# Fitting a nanobody to the surface loops of Ixodes UK114/IBM1

The site on this putative translation initiation inhibitor, UK114/IBM1 from Ixodes, poses a mixed chemical problem. It is mostly loops, where greasy leucines sit beside charged side chains and exposed backbone, so a binder has to cover the former without stranding the latter. No assay stands behind what follows: the structures and binding outcomes all come from a computer prediction.

Target: MYISGQLGIISETLSVVPGGIVPETRLALTNLGKILERGRMNYKNVVKCTVYMADINEVAEMNKVFSEFFGEEPPAQVAFQVARLLLDARVAIEAIAVESSD

Starting nanobody: QVKLEESGGGSVQTGGSLRLTCAASGRTSILEAMGWFRQAPGKEREFVSGILWALDLSGYADSVKGRFTISRDNAKNTVDLQMNSLKPEDTAIYYCAAGTRVKRGLKIEDFNYWGQGTQVTVSS

Co-folded model of the target and the binder:
Amino acid sequence: MYISGQLGIISETLSVVPGGIVPETRLALTNLGKILERGRMNYKNVVKCTVYMADINEVAEMNKVFSEFFGEEPPAQVAFQVARLLLDARVAIEAIAVESSD
Amino acid sequence: QVKLEESGGGSVQTGGSLRLTCAASGRTSILEAMGWFRQAPGKEREFVSGILWALDLSGYADSVKGRFTISRDNAKNTVDLQMNSLKPEDTAIYYCAAGTRVKRGLKIEDFNYWGQGTQVTVSS
Repeated sequence: MYISGQLGIISETLSVVPGGIVPETRLALTNLGKILERGRMNYKNVVKCTVYMADINEVAEMNKVFSEFFGEEPPAQVAFQVARLLLDARVAIEAIAVESSD
Repeated sequence: QVKLEESGGGSVQTGGSLRLTCAASGRTSILEAMGWFRQAPGKEREFVSGILWALDLSGYADSVKGRFTISRDNAKNTVDLQMNSLKPEDTAIYYCAAGTRVKRGLKIEDFNYWGQGTQVTVSS
């Protein structure tokens, strides 16, 4: 399951959540979770994340939120700075998830 | 530049349905969003619905949620607004709009291309 980059947006209004990198990361991962649920998966099925950032100096704050969702067995992760994200967002998170066997 | 052409407006009774279509032509590859705004007599132009083009994500004003559906045809560069359960307060000129740079959400100030408008009239 390949999951396109998720932004910290409120889906009904297409608005970036206020508050910067922390609330944006939290909502992006929450939106990722909604897609996982539609595929009958959860965060433990995620094997890789690519994190696109507006400012790489915010990576520590991003990772603090990231660990809240993935816990003890995090996916492989890469994070790097890009020139611009859609909606001038602070973060976008792309993921690969694999179904559990059984 | 980008040109926007609306169609599908008209008159309908309360509870009725209309479908608006907006066709974009020209340099459409620079667009980040397309959507619909409306202006009732004596009121300011307000957001109705919009699509973030690259992400195919749709947003709606609270007053139209559950009644209006926005959709797009990427091959034709068209955006449709299906308007169901119409009410007299939906009476307005409906404008198609497009923006090249959308910041933090779908806001009127970020839309820099506009159609001529199409009248929608809902009678009681």

Numbering runs sequentially along each chain, not by an antibody scheme. Target residues are labelled as such, and all others belong to the nanobody. Each step is compared with the current lead, initially the starting design.

## CDR2 and CDR3 around the target's leucines

Step 1 pairs L52Y with S58I in CDR2. L52 rests against target L14 and L87, while S58 only grazes target S11, E12 and L14. The pair is predicted to impair binding, and the model finds no reliable docking. Tyrosine may be too big for the space by those leucines, though S58I could equally be responsible.

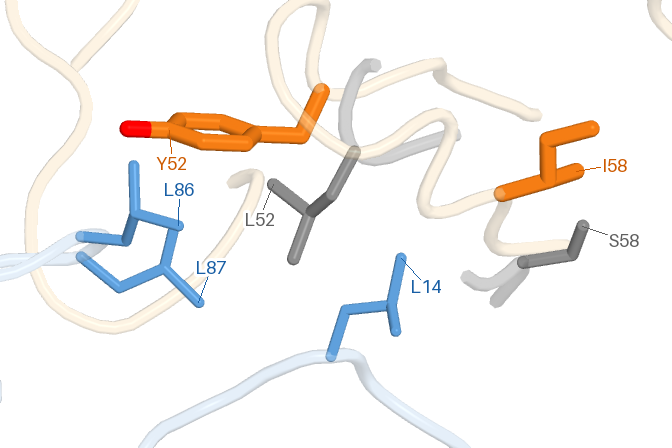
L52Y and S58I near target L14, L86 and L87, with old side chains gray, new ones orange and target residues blue. The close-ups each come from a single predicted structure, whose polar contacts are dashed; the text goes by what most predictions agree on, which may be fewer bonds.

Step 2 combines G50I, A54L and R104Y. G50 and A54 brush target L14 and L86, respectively. R104, in CDR3, is much busier: it pairs its backbone with target V16 and L87, leans on V16, forms a salt bridge with target E24 and hydrogen-bonds to the backbone of target D88. This set is predicted to be damaging, and the pose becomes uncertain. Losing the arginine's charge is a plausible cause, as is crowding at the two small positions.

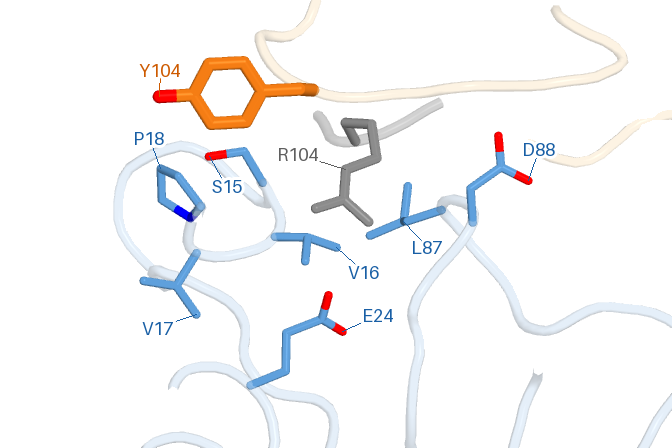
R104Y beside target V16, E24, L87 and D88.

Step 3 tries W53F, R104H and L106F. W53 has no lasting target contact, R104 holds the network just described, and L106 lies against target L14. Predicted binding is impaired, with no dependable pose. Histidine is shorter than arginine and mostly neutral, so it probably cannot keep the salt bridge, but the phenylalanines may also contribute.

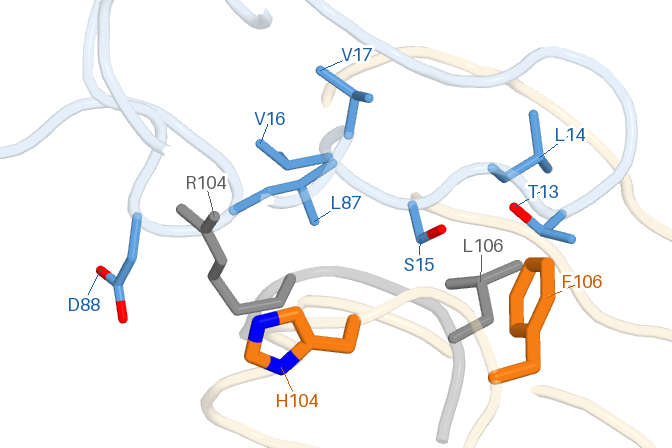
R104H and L106F near target L14, V16, L87 and D88.

Step 4 brings L55D, G59N and G105S. L55 sits against target L86. G59 skims target S11, E12 and L14, and G105 skims target L14, S15 and L87. Together they are predicted to impair binding, and the placement is unreliable. One suspect is the aspartate, since a charge is costly to bury against a leucine.

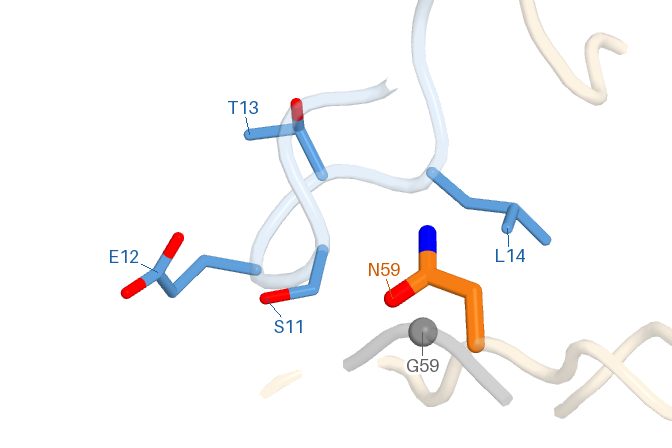
G59N next to target S11, E12, T13 and L14.

## The contacts with target L14, R84 and D88

Step 5 makes L57R, G59A and R101W. L57 touches target L14, and G59 is barely in contact. R101 forms a salt bridge with target D88 but also lies against target R84, another positive charge. The combination is predicted to improve binding greatly, and all three replacements enter the current lead.

W101 still lies against target R84 and now hydrogen-bonds to target D88. R57 keeps the contact with target L14, and A59 settles against target T13 and L14. Elsewhere, A54 gains a contact with target L86, while L106 loosens from target L14. Tryptophan plausibly removes repulsion while offering a ring face to the arginine and an NH to the aspartate, and alanine's methyl may fill a small gap. No replacement is tested alone, so the credit stays shared.

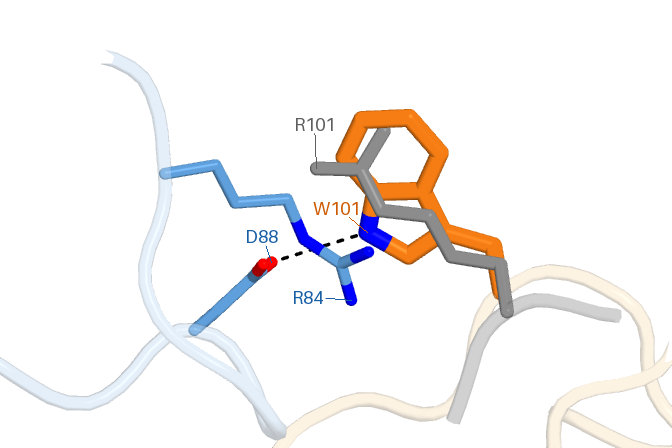
R101W with target R84 and D88.

Step 6 introduces S58W, R104S and G105L. S58 and G105 are marginal contacts near target L14, whereas R104 reaches target V16, E24, L87 and D88. The predicted damage to binding is large. S104 merely brushes target L87, and W58 adds little. L105 meets target L14 and K103 meets target D88, but A54 leaves target L86 and V102 leaves target L87. The new contacts apparently cannot make up for the arginine's lost network.

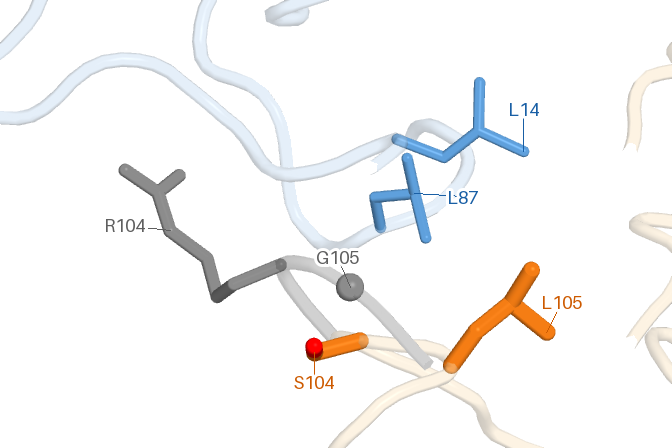
R104S and G105L near target L14 and L87, with the old binder overlaid on the new pose.

## The leucine patch and its rim

Step 7 is V102T alone. V102 nestles against target L87 and makes a backbone hydrogen bond to target R84. This replacement is predicted to be very damaging, leaving no trustworthy pose. Threonine has nearly the shape of valine, with a hydroxyl in place of a methyl, so the position probably needs a nonpolar surface.

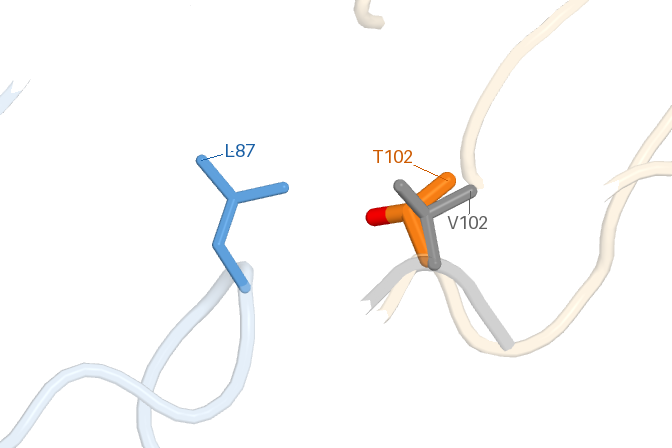
V102T beside target L87.

Step 8 couples L52I with G105S. L52 contacts target L14 and L87, and G105 lightly touches target L14, S15 and L87. The pair is predicted to be advantageous, and both are carried forward. I52 keeps both leucine contacts, S105 rests against target S15, and W101 presses closer to target D88. A slightly better fit may explain the gain, though the two effects cannot be separated. G105S also appears in step 4, a reminder that a group's outcome need not apply to each member.

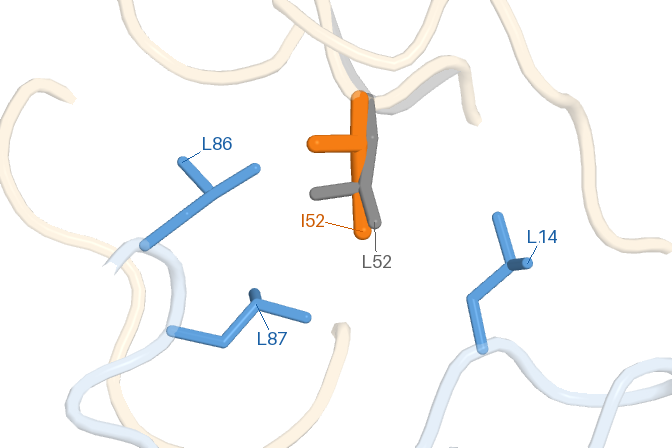
L52I among target L14, L86 and L87.

Step 9 tests R57F, where R57 lies along target L14. Binding is predicted to be severely impaired. F57 actually touches more of the target, reaching I9 and S11 as well as L14, while A54 loses target L86. The rigid ring may nudge CDR2 out of place in a way that leucine and arginine do not, but the contacts alone do not explain so large a drop.

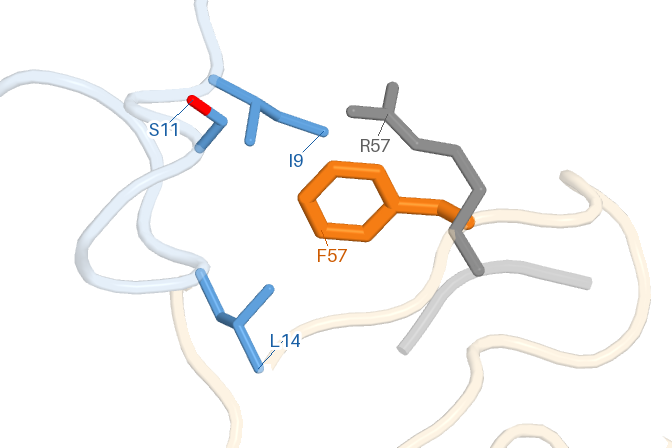
R57F against target I9, S11 and L14.

Step 10 joins A59H and R104I. A59 sits against target T13 and L14, and R104 keeps its network, now including a hydrogen bond to the backbone of target V17. The pair is predicted to do heavy damage, and no convincing pose emerges. Isoleucine cannot form a salt bridge with target E24, and histidine may overfill the space that alanine occupies.

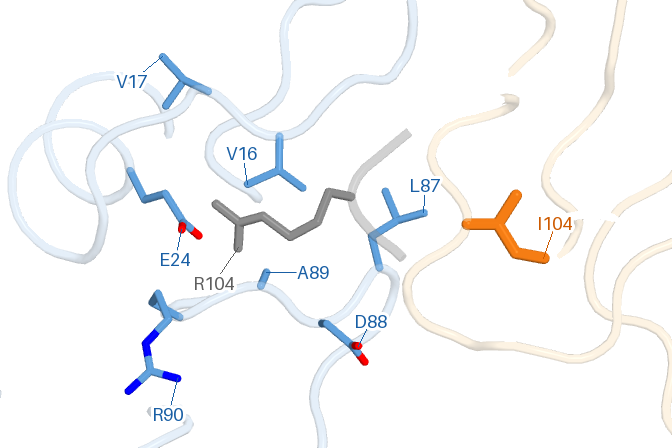
R104I near target V16, V17, E24, L87 and D88, with the variant overlaid on the earlier design's pose.

## CDR1 and the flanks of CDR3

Step 11 makes the single replacement E32Q in CDR1, where E32 forms a salt bridge with target R84. It is predicted to impair binding sharply. Q32 holds no steady contact, and the backbone hydrogen bond from V102 to target R84 disappears too. Glutamine is about the size of glutamate, so charge is the likely requirement, perhaps because it holds the target's arginine in position for CDR3.

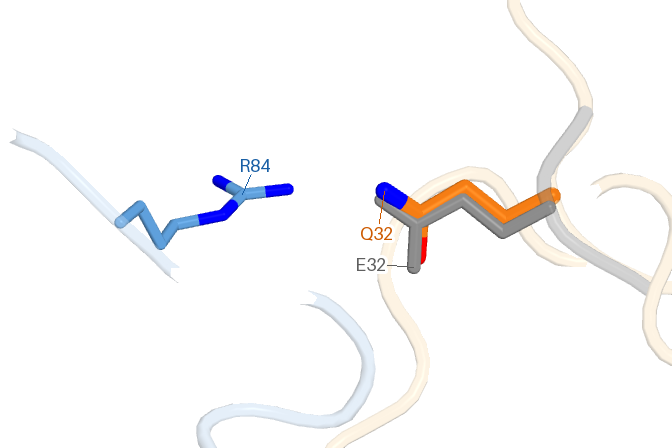
E32Q facing target R84.

Step 12 tries S105I, where S105 rests against target S15. The replacement is predicted to be damaging. I105 only grazes target T13 and L14. K103 picks up target D88, but W101 loses its close fit with that residue, V102 slips off target L87, and R104 loses its backbone pairing with target V16. A bulky side chain here seems to shift CDR3, which also fits the leucine in step 6.

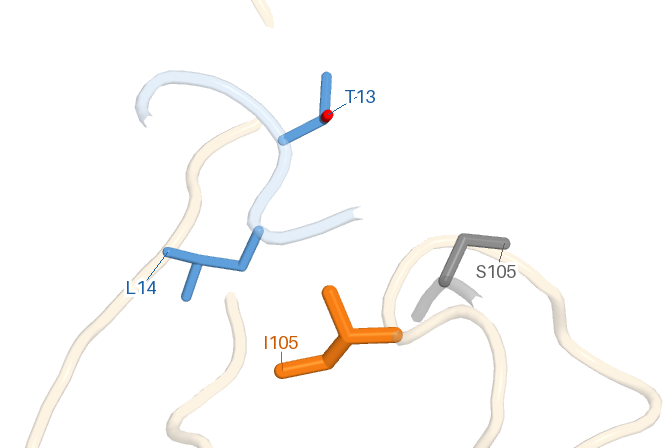
S105I near target T13 and L14, with the old binder overlaid on the new pose.

Step 13 combines E32W, A59K and K103I. E32 pairs with target R84, A59 contacts target T13 and L14, and K103 brushes target L87 and D88. Predicted binding is strongly impaired, and the docking is uncertain. Given step 11, losing the acid could be enough, so little can be concluded about the other two.

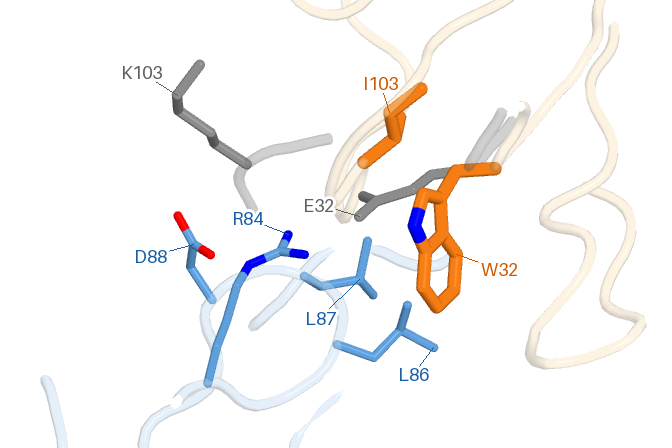
E32W and K103I near target R84, L86, L87 and D88, with the variant overlaid on the earlier design's pose.

## The region around target L86 and L87

Step 14 makes L55T, R104Y and L106M. L55 covers target L86, R104 bridges to target E24 and the nearby backbone, and L106 now only skims target L14. The set is predicted to be highly damaging, without a credible pose. The arginine's salt bridge is again unavailable, and threonine offers less nonpolar surface than leucine, so either could matter.

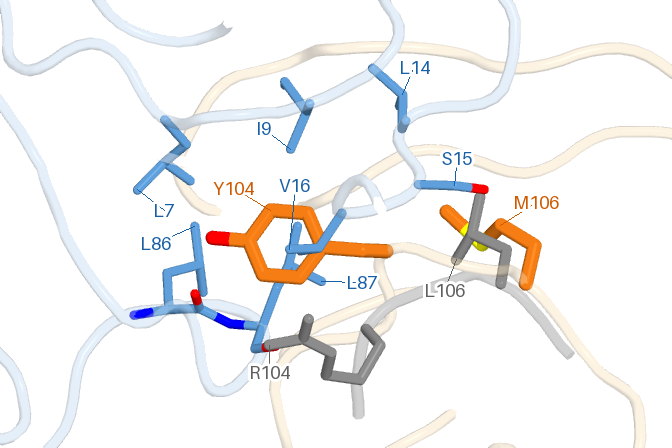
R104Y and L106M near target L14, V16, L86 and L87, with the variant overlaid on the earlier design's pose.

Step 15 tests V102Y, at the valine that contacts target L87 and hydrogen-bonds through its backbone to target R84. It is predicted to impair binding drastically, and the model cannot place the nanobody with confidence. Together with V102T, this suggests a snug site that accepts neither a hydroxyl nor a large ring.

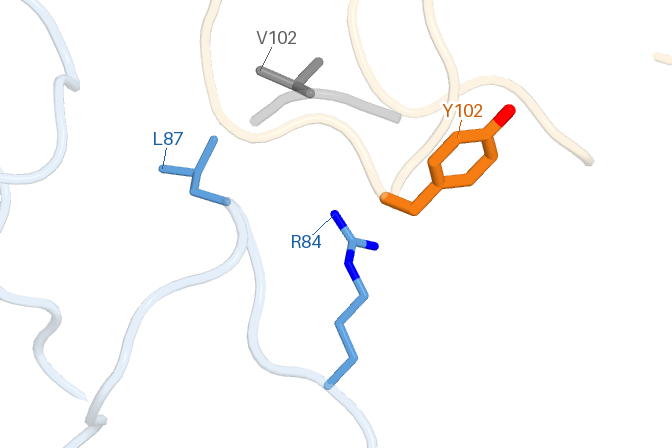
V102Y near target R84 and L87, with the variant overlaid on the earlier design's pose.

Step 16 is W53L in CDR2, where W53 has no persistent contact with the target. The replacement is predicted to improve binding and is kept. L53 has no steady contact either, so the interface does not explain the gain. An indirect effect on the loop's shape is possible.

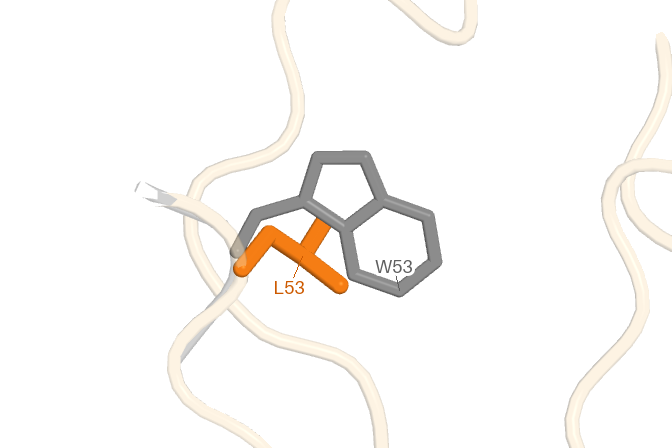
W53L, with no target residue close enough to be drawn.

## What this target wants

The best design overall comes from step 16 and carries L52I, W53L, L57R, G59A, R101W and G105S. Its modelled interface is confident, and its predicted binding is far better than that of the start.

Final nanobody: QVKLEESGGGSVQTGGSLRLTCAASGRTSILEAMGWFRQAPGKEREFVSGIILALDRSAYADSVKGRFTISRDNAKNTVDLQMNSLKPEDTAIYYCAAGTWVKRSLKIEDFNYWGQGTQVTVSS

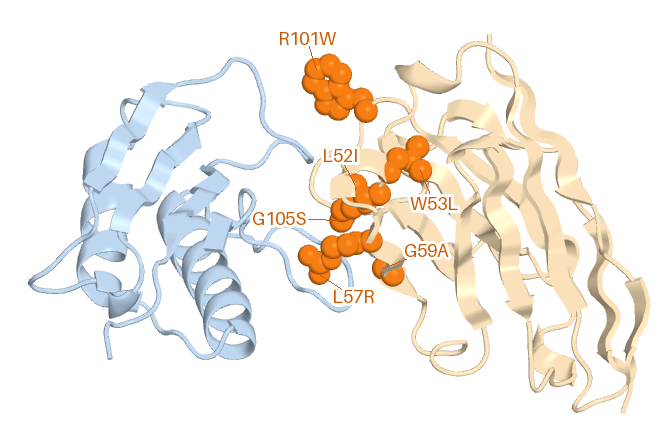
The whole final complex, with the target pale blue, the binder pale orange and side chains that differ from the start as orange spheres.

The predictions favor a nonpolar center held by charge pairs. They want an acid at 32 for target R84 and a compact, nonpolar valine at 102 for target L87, both supported by single replacements. They also favor arginine at 104, reaching target E24 and the nearby backbone. Every variant lacking it fares worse, although each carries other changes too.

Around these, the favored design has aliphatic residues at 52, 54 and 55 against target L14, L86 and L87, arginine at 57 along target L14, and tryptophan at 101 by target R84 and D88. Positions 59 and 105 do best when small, as alanine and serine, and leucine is preferred to tryptophan at the non-contacting position 53.

The predictions argue against removing the charges at 32 and 104, putting a polar or large side chain at 102, adding bulk at 105, or placing phenylalanine at 57, even though it touches more of the target.